Scientist: The target is a bacterial DUF1902 domain-containing protein.

Target sequence: MRTLKVQALWDGEAGVWVAESDDVPGLATEAATLEELLAKLAVMVPELLEENGVALELPVELRLEATRPLVFS

Starting nanobody, numbered sequentially along the chain: QVQLVESGGGLVQAGGSLRLSCAASGSISSDNTMGWYRQAPGKQRELVATITRRGSADYADSVKGRFTISRDNAKNTVYLQMNSLKPEDTAVYYCRHREFQGLLLLSYWGQGTQVTVSS

Folding the sequences together gives this model.
């Protein structure tokens, strides 16, 4: 099974999660929640892989890794 | 609908520079990404660079450090500054616009502009 890694980074000024990936060239989108981000990724990732000429055999797994800074006092 | 108009291609000597422009017009969603792909004769189209409305950019390894993508949101225009050009950069460069309207992904291509780098 092929696993595609996507990083979700929190942009605190904009209040959104920003998606990026080394496994999916050209991937860039954002959403206010991780749930919305995953919904957009489910649509965008297959289109980008097809456009980039990547032949995928199913099943393919999307691994979303979310990073958000914590502030301790 | 979105229409894309590309410009800035041409013939340049190796080591030279070109600046491509792509203006988007029509009904444009705020969650959009613009970018550039290229296709050399007999090769598959490949990604060159992308940039989100917020300015987050991504580059193909082959152009990192030489190409810079930028955009002017007021004009809905994306630019590709290409420095230190090499003969292998010779290709038709296509503008790409992707946007979400809700969860619907809409995608548009420009007609392409030729870049030729002579040795």

All structures and binding outcomes here are calculated, not measured.

What happens with Phe100→Arg/Leu105→Pro, both in the binder's CDR3?

Colleague: That variant is a far poorer predicted binder. In the parent, Phe100 rests against the target's helical residues Lys40, Val43 and Met44, and Leu105 against Val43, Met44 and Glu47. The variant has no reliable placement. Arginine brings charge to a largely oily patch and proline constrains the loop, so either could be responsible.

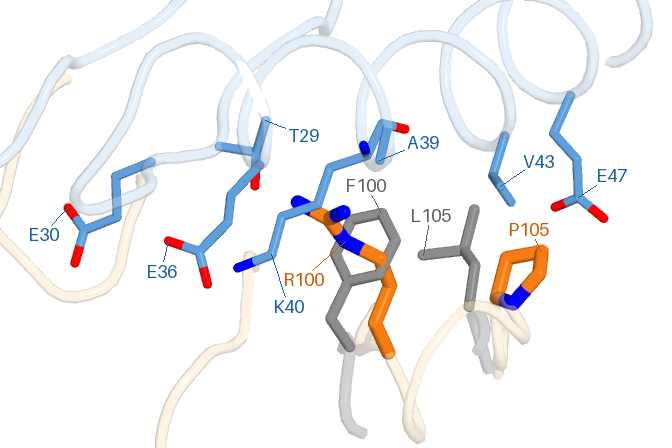
Phe100→Arg/Leu105→Pro overlaid on the parent's pose near target Lys40, Val43 and Glu47, with old side chains gray, new ones orange and target residues blue. Dashes in these pictures mark polar contacts in a single prediction; the discussion ignores those that don't recur across predictions.

Scientist: And Thr33→Ser/Phe100→Asn?

Colleague: It scores far below the parent, and the model cannot settle on a complex. Thr33, in CDR1, normally hydrogen-bonds to the backbone of target Ala28. Serine keeps a hydroxyl, whereas asparagine gives up the ring that covers target Val43 and Met44. I suspect the ring, though the mutations aren't tested separately.

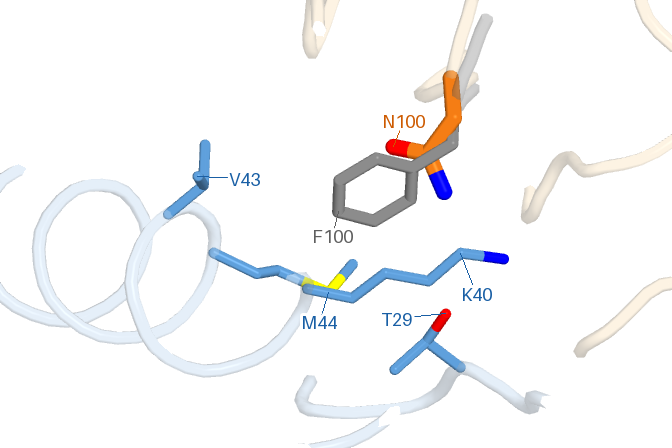
Phe100→Asn on the parent's pose, beside target Lys40, Val43 and Met44.

Scientist: What about Thr50→Gly/Arg96→Gly?

Colleague: The modelled interaction gets weaker. The parent's Thr50, in CDR2, lies against target Gly26, while Arg96, in CDR3, forms a salt bridge with target Glu51. Glycine offers neither side chain and may loosen the binder's backbone. The variant's position is too uncertain to say more.

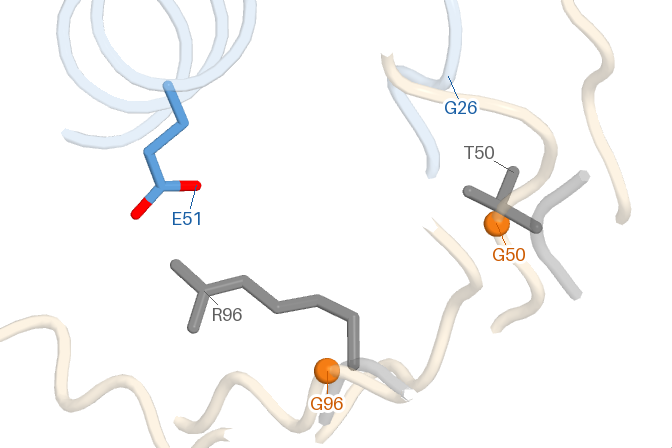
Thr50→Gly/Arg96→Gly with target Gly26 and Glu51.

Scientist: How does Asp31→Glu/Arg54→Phe fare?

Colleague: The calculation strongly disfavors it and finds no trustworthy pose. The parent's Asp31, in CDR1, hydrogen-bonds to target Thr29 and pairs with Lys40. Its Arg54, in CDR2, forms salt bridges with target Asp11 and Glu30. Phenylalanine cannot make those bridges, and glutamate's extra length may spoil the fit despite preserving the charge.

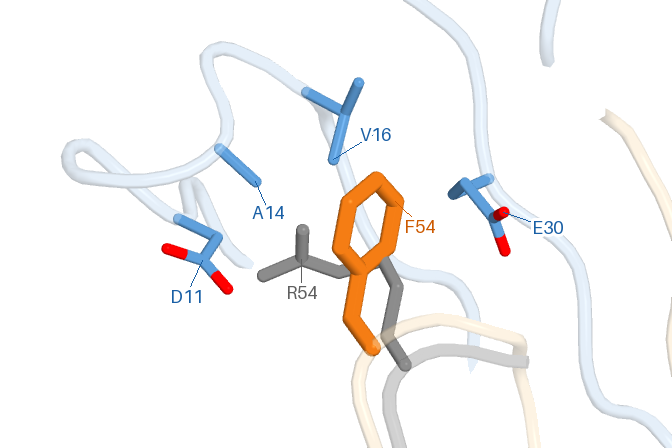
Arg54→Phe among target Asp11, Ala14, Val16 and Glu30.

Scientist: What does Thr33→Glu/Gly102→Arg do?

Colleague: By the model, it is much less likely to bind. No dependable complex emerges. Glutamate replaces the small residue bonded to target Ala28's backbone with a longer, charged one. Gly102, in CDR3, only grazes target Lys40, and arginine there might bring crowding or repulsion.

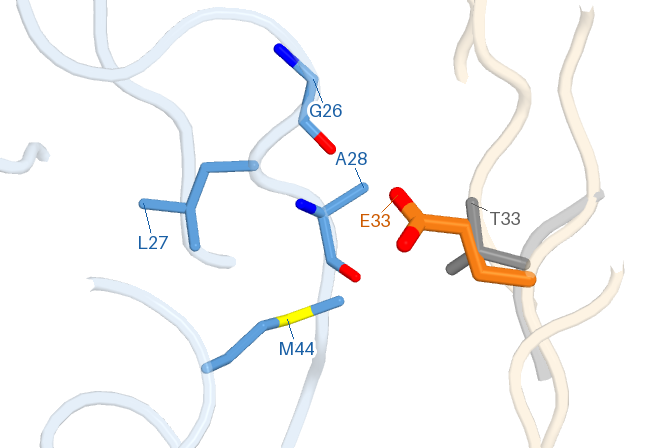
Thr33→Glu on the parent's pose, near target Gly26, Leu27, Ala28 and Met44.

Scientist: Take Arg54→Tyr/Asp58→Asn/Leu103→Glu.

Colleague: This scores below the parent. Tyr54 trades arginine's salt bridges for packing against target Ala14, Val16 and Glu30. In CDR2, Asn58 hydrogen-bonds to target Leu27's backbone, where aspartate had only skimmed Ser21 and Gly26. In CDR3, Leu103's contact with target Ala39 is gone, and glutamate just brushes Val43.

Elsewhere, the binder's Arg98 switches from target Glu51 to Glu47, and its Asp31 sits near the like-charged target Glu36. The losses apparently outweigh the gains, but no single cause is isolated.

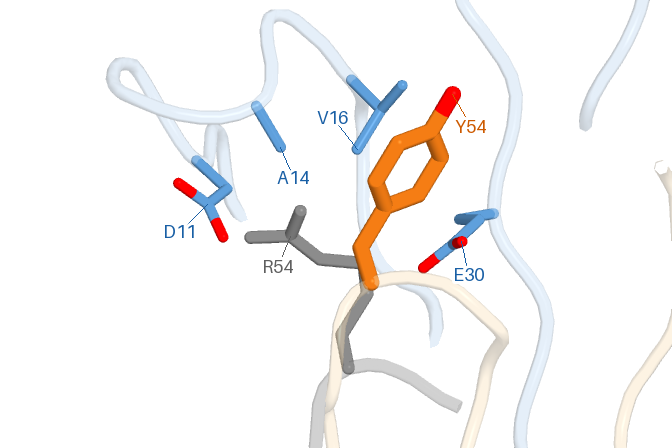
Arg54→Tyr beside target Asp11, Ala14, Val16 and Glu30.

Scientist: And if the mutations are Thr33→Ala/Leu103→Gly?

Colleague: Predicted binding weakens sharply, with no clear docking position. Alanine lacks the hydroxyl that can bond to target Ala28, and glycine removes the leucine resting on target Ala39. Both losses could matter.

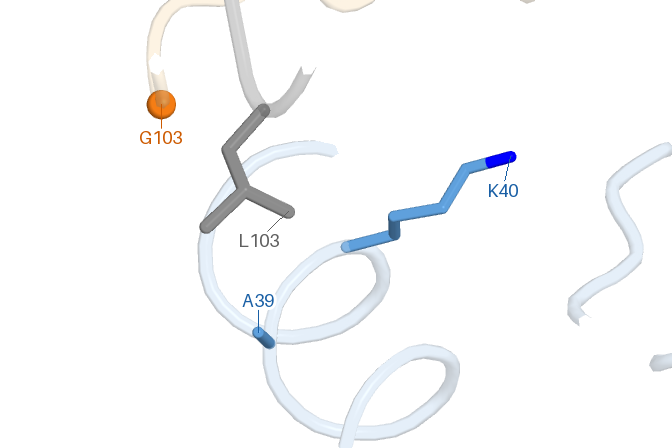
Leu103→Gly near target Ala39 and Lys40.

Scientist: What about Asp31→Asn/Leu103→Gly?

Colleague: It is also a much poorer predicted binder that the model cannot place reliably. Asparagine could still hydrogen-bond to target Thr29, but has no charge to pair with Lys40. The leucine against target Ala39 is missing again, so the value of Asp31's charge remains uncertain.

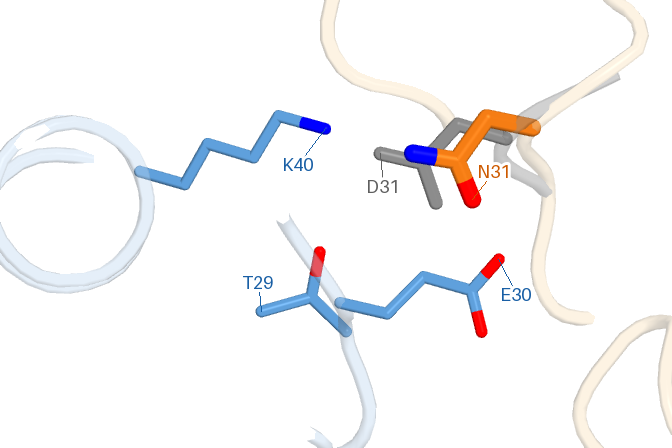
Asp31→Asn on the parent's pose, with target Thr29, Glu30 and Lys40.

Scientist: How about Arg53→Ser/Ala57→Thr/Leu103→Glu?

Colleague: The calculation disfavors it. Neither CDR2 position has a consistent target contact in the parent. Afterwards, Ser53 only brushes target Glu30 and Thr57 still contributes none. Glu103 again gives up the packing on target Ala39 for a glancing touch on Val43. That is the clearest loss, suggesting that this part of the helix prefers a nonpolar partner.

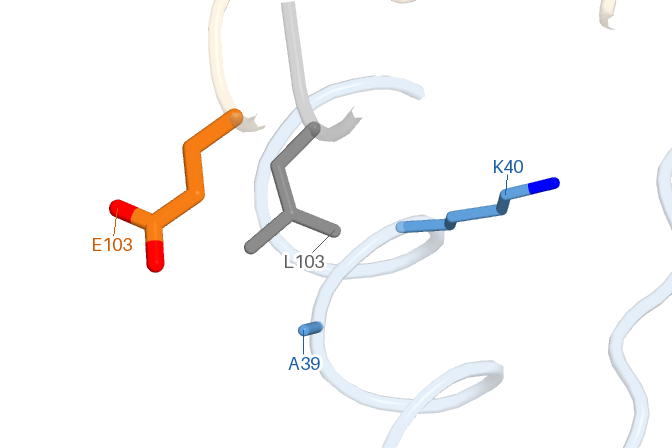
Leu103→Glu beside target Ala39 and Lys40.

Scientist: What comes of Thr50→Leu/Thr52→Ser, in CDR2?

Colleague: This variant scores above the starting design and becomes the parent. The contacts don't explain why. Leu50 makes no persistent contact where threonine met target Gly26, and Ser52 only grazes target Ala28, which Thr52 had packed against. The pose shifts, and the binder also loses Thr33's bond to target Ala28, Leu47's contact with target Pro25 and Leu105's with target Glu47.

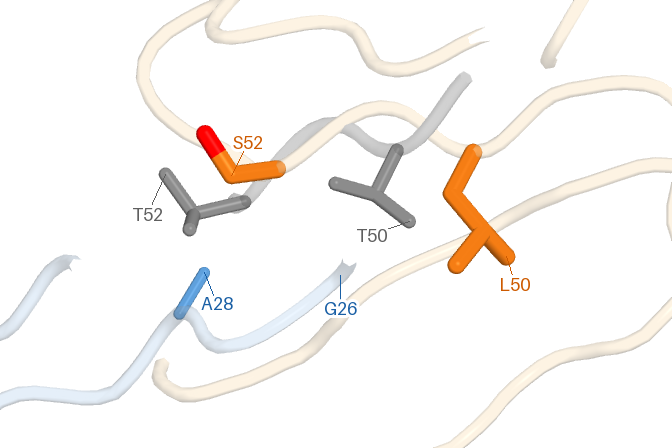
Thr50→Leu/Thr52→Ser with target Gly26 and Ala28.

Scientist: On that parent, what about Arg54→Tyr/Arg98→Trp/Leu103→Asn?

Colleague: The modelled interaction gets much weaker, and no convincing pose remains. None of these positions touches the target consistently in this parent, so contacts offer little explanation. In the starting design, Arg98 lay against target Leu48 and paired with Glu51. Tryptophan might be too bulky there, or asparagine too polar at binder position 103.

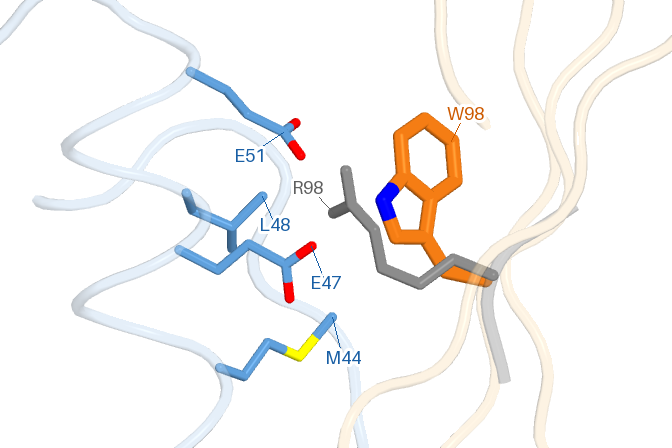
Arg98→Trp on the parent's pose, near target Met44, Glu47, Leu48 and Glu51.

Scientist: And Arg54→Tyr/Asp58→Asn?

Colleague: That is a better predicted binder, and both mutations carry forward. Where the parent's residues had no stable contacts, Tyr54 lies against target Val16 and Glu30, and Asn58 hydrogen-bonds to the backbone of target Gly26 and Leu27. Unlike aspartate, asparagine can donate hydrogen bonds, which plausibly suits this exposed loop. The pose shifts, restoring Thr33's bond to target Ala28 and Leu47's contact with target Pro25, while framework Tyr37 bonds to target Asn52.

The same pair scored lower alongside Leu103→Glu. That casts suspicion on the glutamate, although the parent differed too.

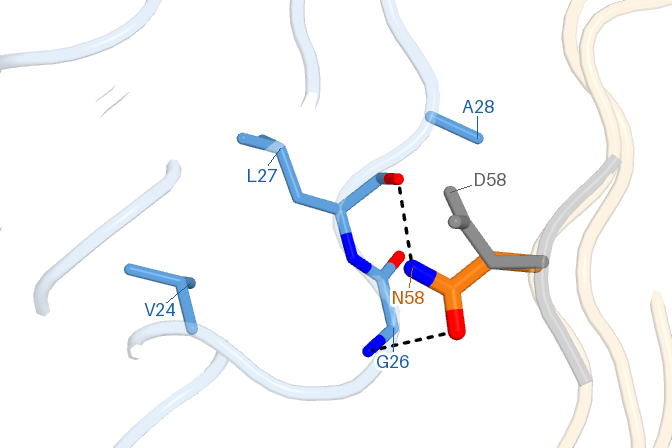
Asp58→Asn, with the old binder laid onto the new pose, beside target Val24, Gly26, Leu27 and Ala28.

Scientist: What happens with Arg53→Phe/Ser56→Ala/Arg98→Leu?

Colleague: The calculation strongly favors it, making it the new parent. Arg53 only skimmed target Glu30, whereas Phe53 hydrogen-bonds to it through the backbone. Ala56, in CDR2, gives up serine's bond to that glutamate and lightly touches target Val18 and Ala28. Leu98 surrenders salt bridges with target Glu47 and Glu51 for faint contact with Met44, Glu47 and Leu48.

The binder's Thr33 gains packing on target Ala28 and Met44, and its Leu47 on target Asn52, while Tyr37 and Arg96 lose their polar links to target Glu51. Less polar side chains may let the surfaces settle together, but the credit belongs to the set.

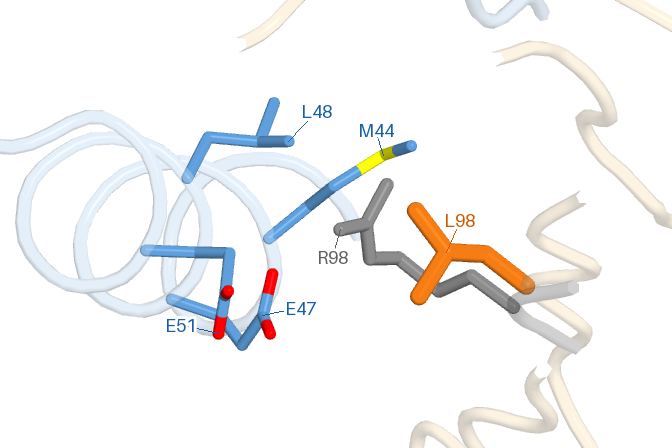
Arg98→Leu among target Met44, Glu47, Leu48 and Glu51.

Scientist: How does Leu50→Tyr/Tyr54→Lys compare?

Colleague: It scores about level with the parent, which stays. Leu50 by now rests on target Gly26, and tyrosine keeps that contact while reaching target Leu48. Lys54 loses target Ala14 but retains the packing on Val16 and Glu30 and the backbone bond to Glu30. Both positions may be tolerant, or a gain may offset a loss.

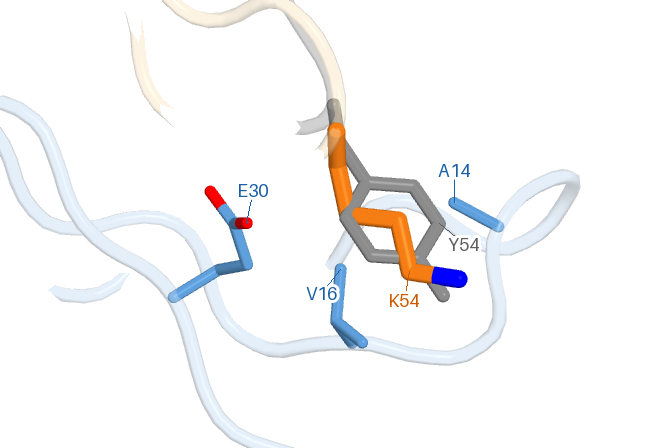
Tyr54→Lys with target Ala14, Val16 and Glu30.

Scientist: What about Leu50→Val/Arg96→Lys?

Colleague: By the model, it is less likely to bind. Valine still meets target Gly26, and lysine forms a salt bridge with target Glu51 in place of arginine's with Glu47. The binder's Tyr37 regains its bond to Glu51, but packing is lost between its Thr33 and target Met44, its Leu47 and target Asn52, and its Ser52 and target Thr29. These conservative swaps may loosen the wider fit.

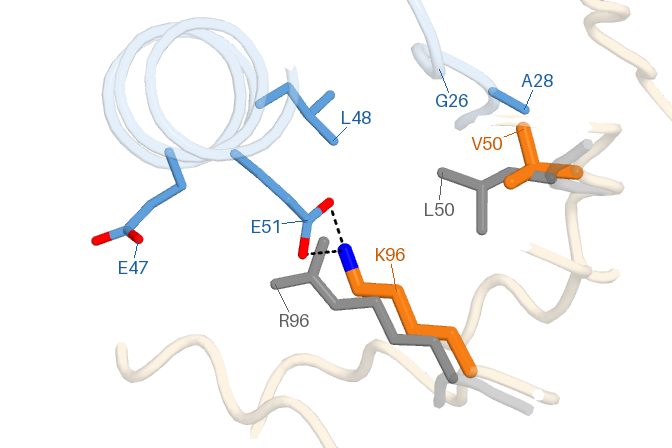
Leu50→Val/Arg96→Lys near target Gly26, Glu47, Leu48 and Glu51.

Scientist: And Asn58→Ser/Arg96→His?

Colleague: Predicted binding is essentially unchanged, so the parent is kept. Ser58 holds the backbone bond to target Gly26 but loses Leu27. His96 gives up the salt bridge to target Glu47 and hydrogen-bonds to Glu51, as does the binder's Tyr37. Some packing on target Asn52 and Thr29 disappears. The new bonds may compensate, and binder position 96 doesn't seem to need a salt bridge.

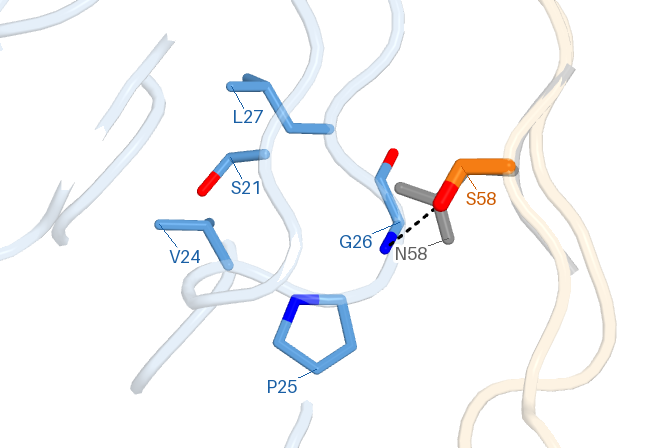
Asn58→Ser beside target Pro25, Gly26 and Leu27.

Scientist: What does Leu50→Ile/Ser52→Leu/Leu105→Asn do?

Colleague: It falls far below the parent in the calculation, with no credible pose. The parent's Ser52 fits against target Ala28 and Thr29 and hydrogen-bonds to Glu30. Leucine cannot make that side-chain bond and may be too large. Asn105 puts a polar group where leucine covered target Val43 and Met44, and isoleucine changes the shape against target Gly26. Any of these could contribute.

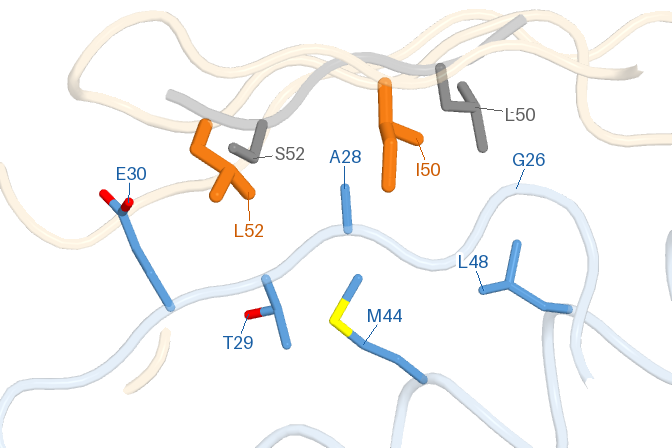
Leu50→Ile/Ser52→Leu near target Gly26, Ala28, Thr29 and Glu30.

Scientist: Which design comes out best overall?

Colleague: The one carrying Thr50→Leu/Thr52→Ser/Arg53→Phe/Arg54→Tyr/Ser56→Ala/Asp58→Asn/Arg98→Leu. It is a far better predicted binder than the start, and its interface is modelled with confidence.

Its sequence is: QVQLVESGGGLVQAGGSLRLSCAASGSISSDNTMGWYRQAPGKQRELVALISFYGAANYADSVKGRFTISRDNAKNTVYLQMNSLKPEDTAVYYCRHLEFQGLLLLSYWGQGTQVTVSS

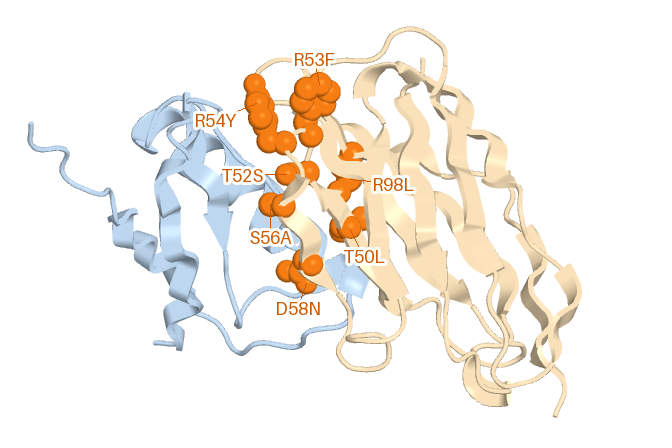
The whole final complex, with the target pale blue, the binder pale orange and side chains that differ from the start as orange spheres.

Scientist: So what does this target want from a binder?

Colleague: The predictions favor nonpolar cover for the target helix around Ala39, Val43 and Met44, supplied by the binder's Phe100, Leu103 and Leu105. Next to it, the binder's Asp31 pairs with target Lys40.

Along the target's Gly26 to Glu30 stretch, they favor compact hydrogen-bonding side chains: Thr33, Ser52, and asparagine or serine at binder position 58. Position 50 does well with leucine or tyrosine, and position 54 with tyrosine or lysine lying against target Val16 and Glu30. Phe53, Ala56 and Leu98 are favored as a group, despite the salt bridges given up.

Around target Glu47, Glu51 and Asn52, the binder uses framework Tyr37, Arg45, Leu47 and Trp109, plus a polar partner at position 96, either arginine or histidine.

The calculations argue against polar residues, glycine or proline in place of the binder's Phe100, Leu103 and Leu105, against replacing its Asp31 or Thr33, and against bulk at its position 52. Every variant changes several residues at once, so these preferences are inferences from combinations.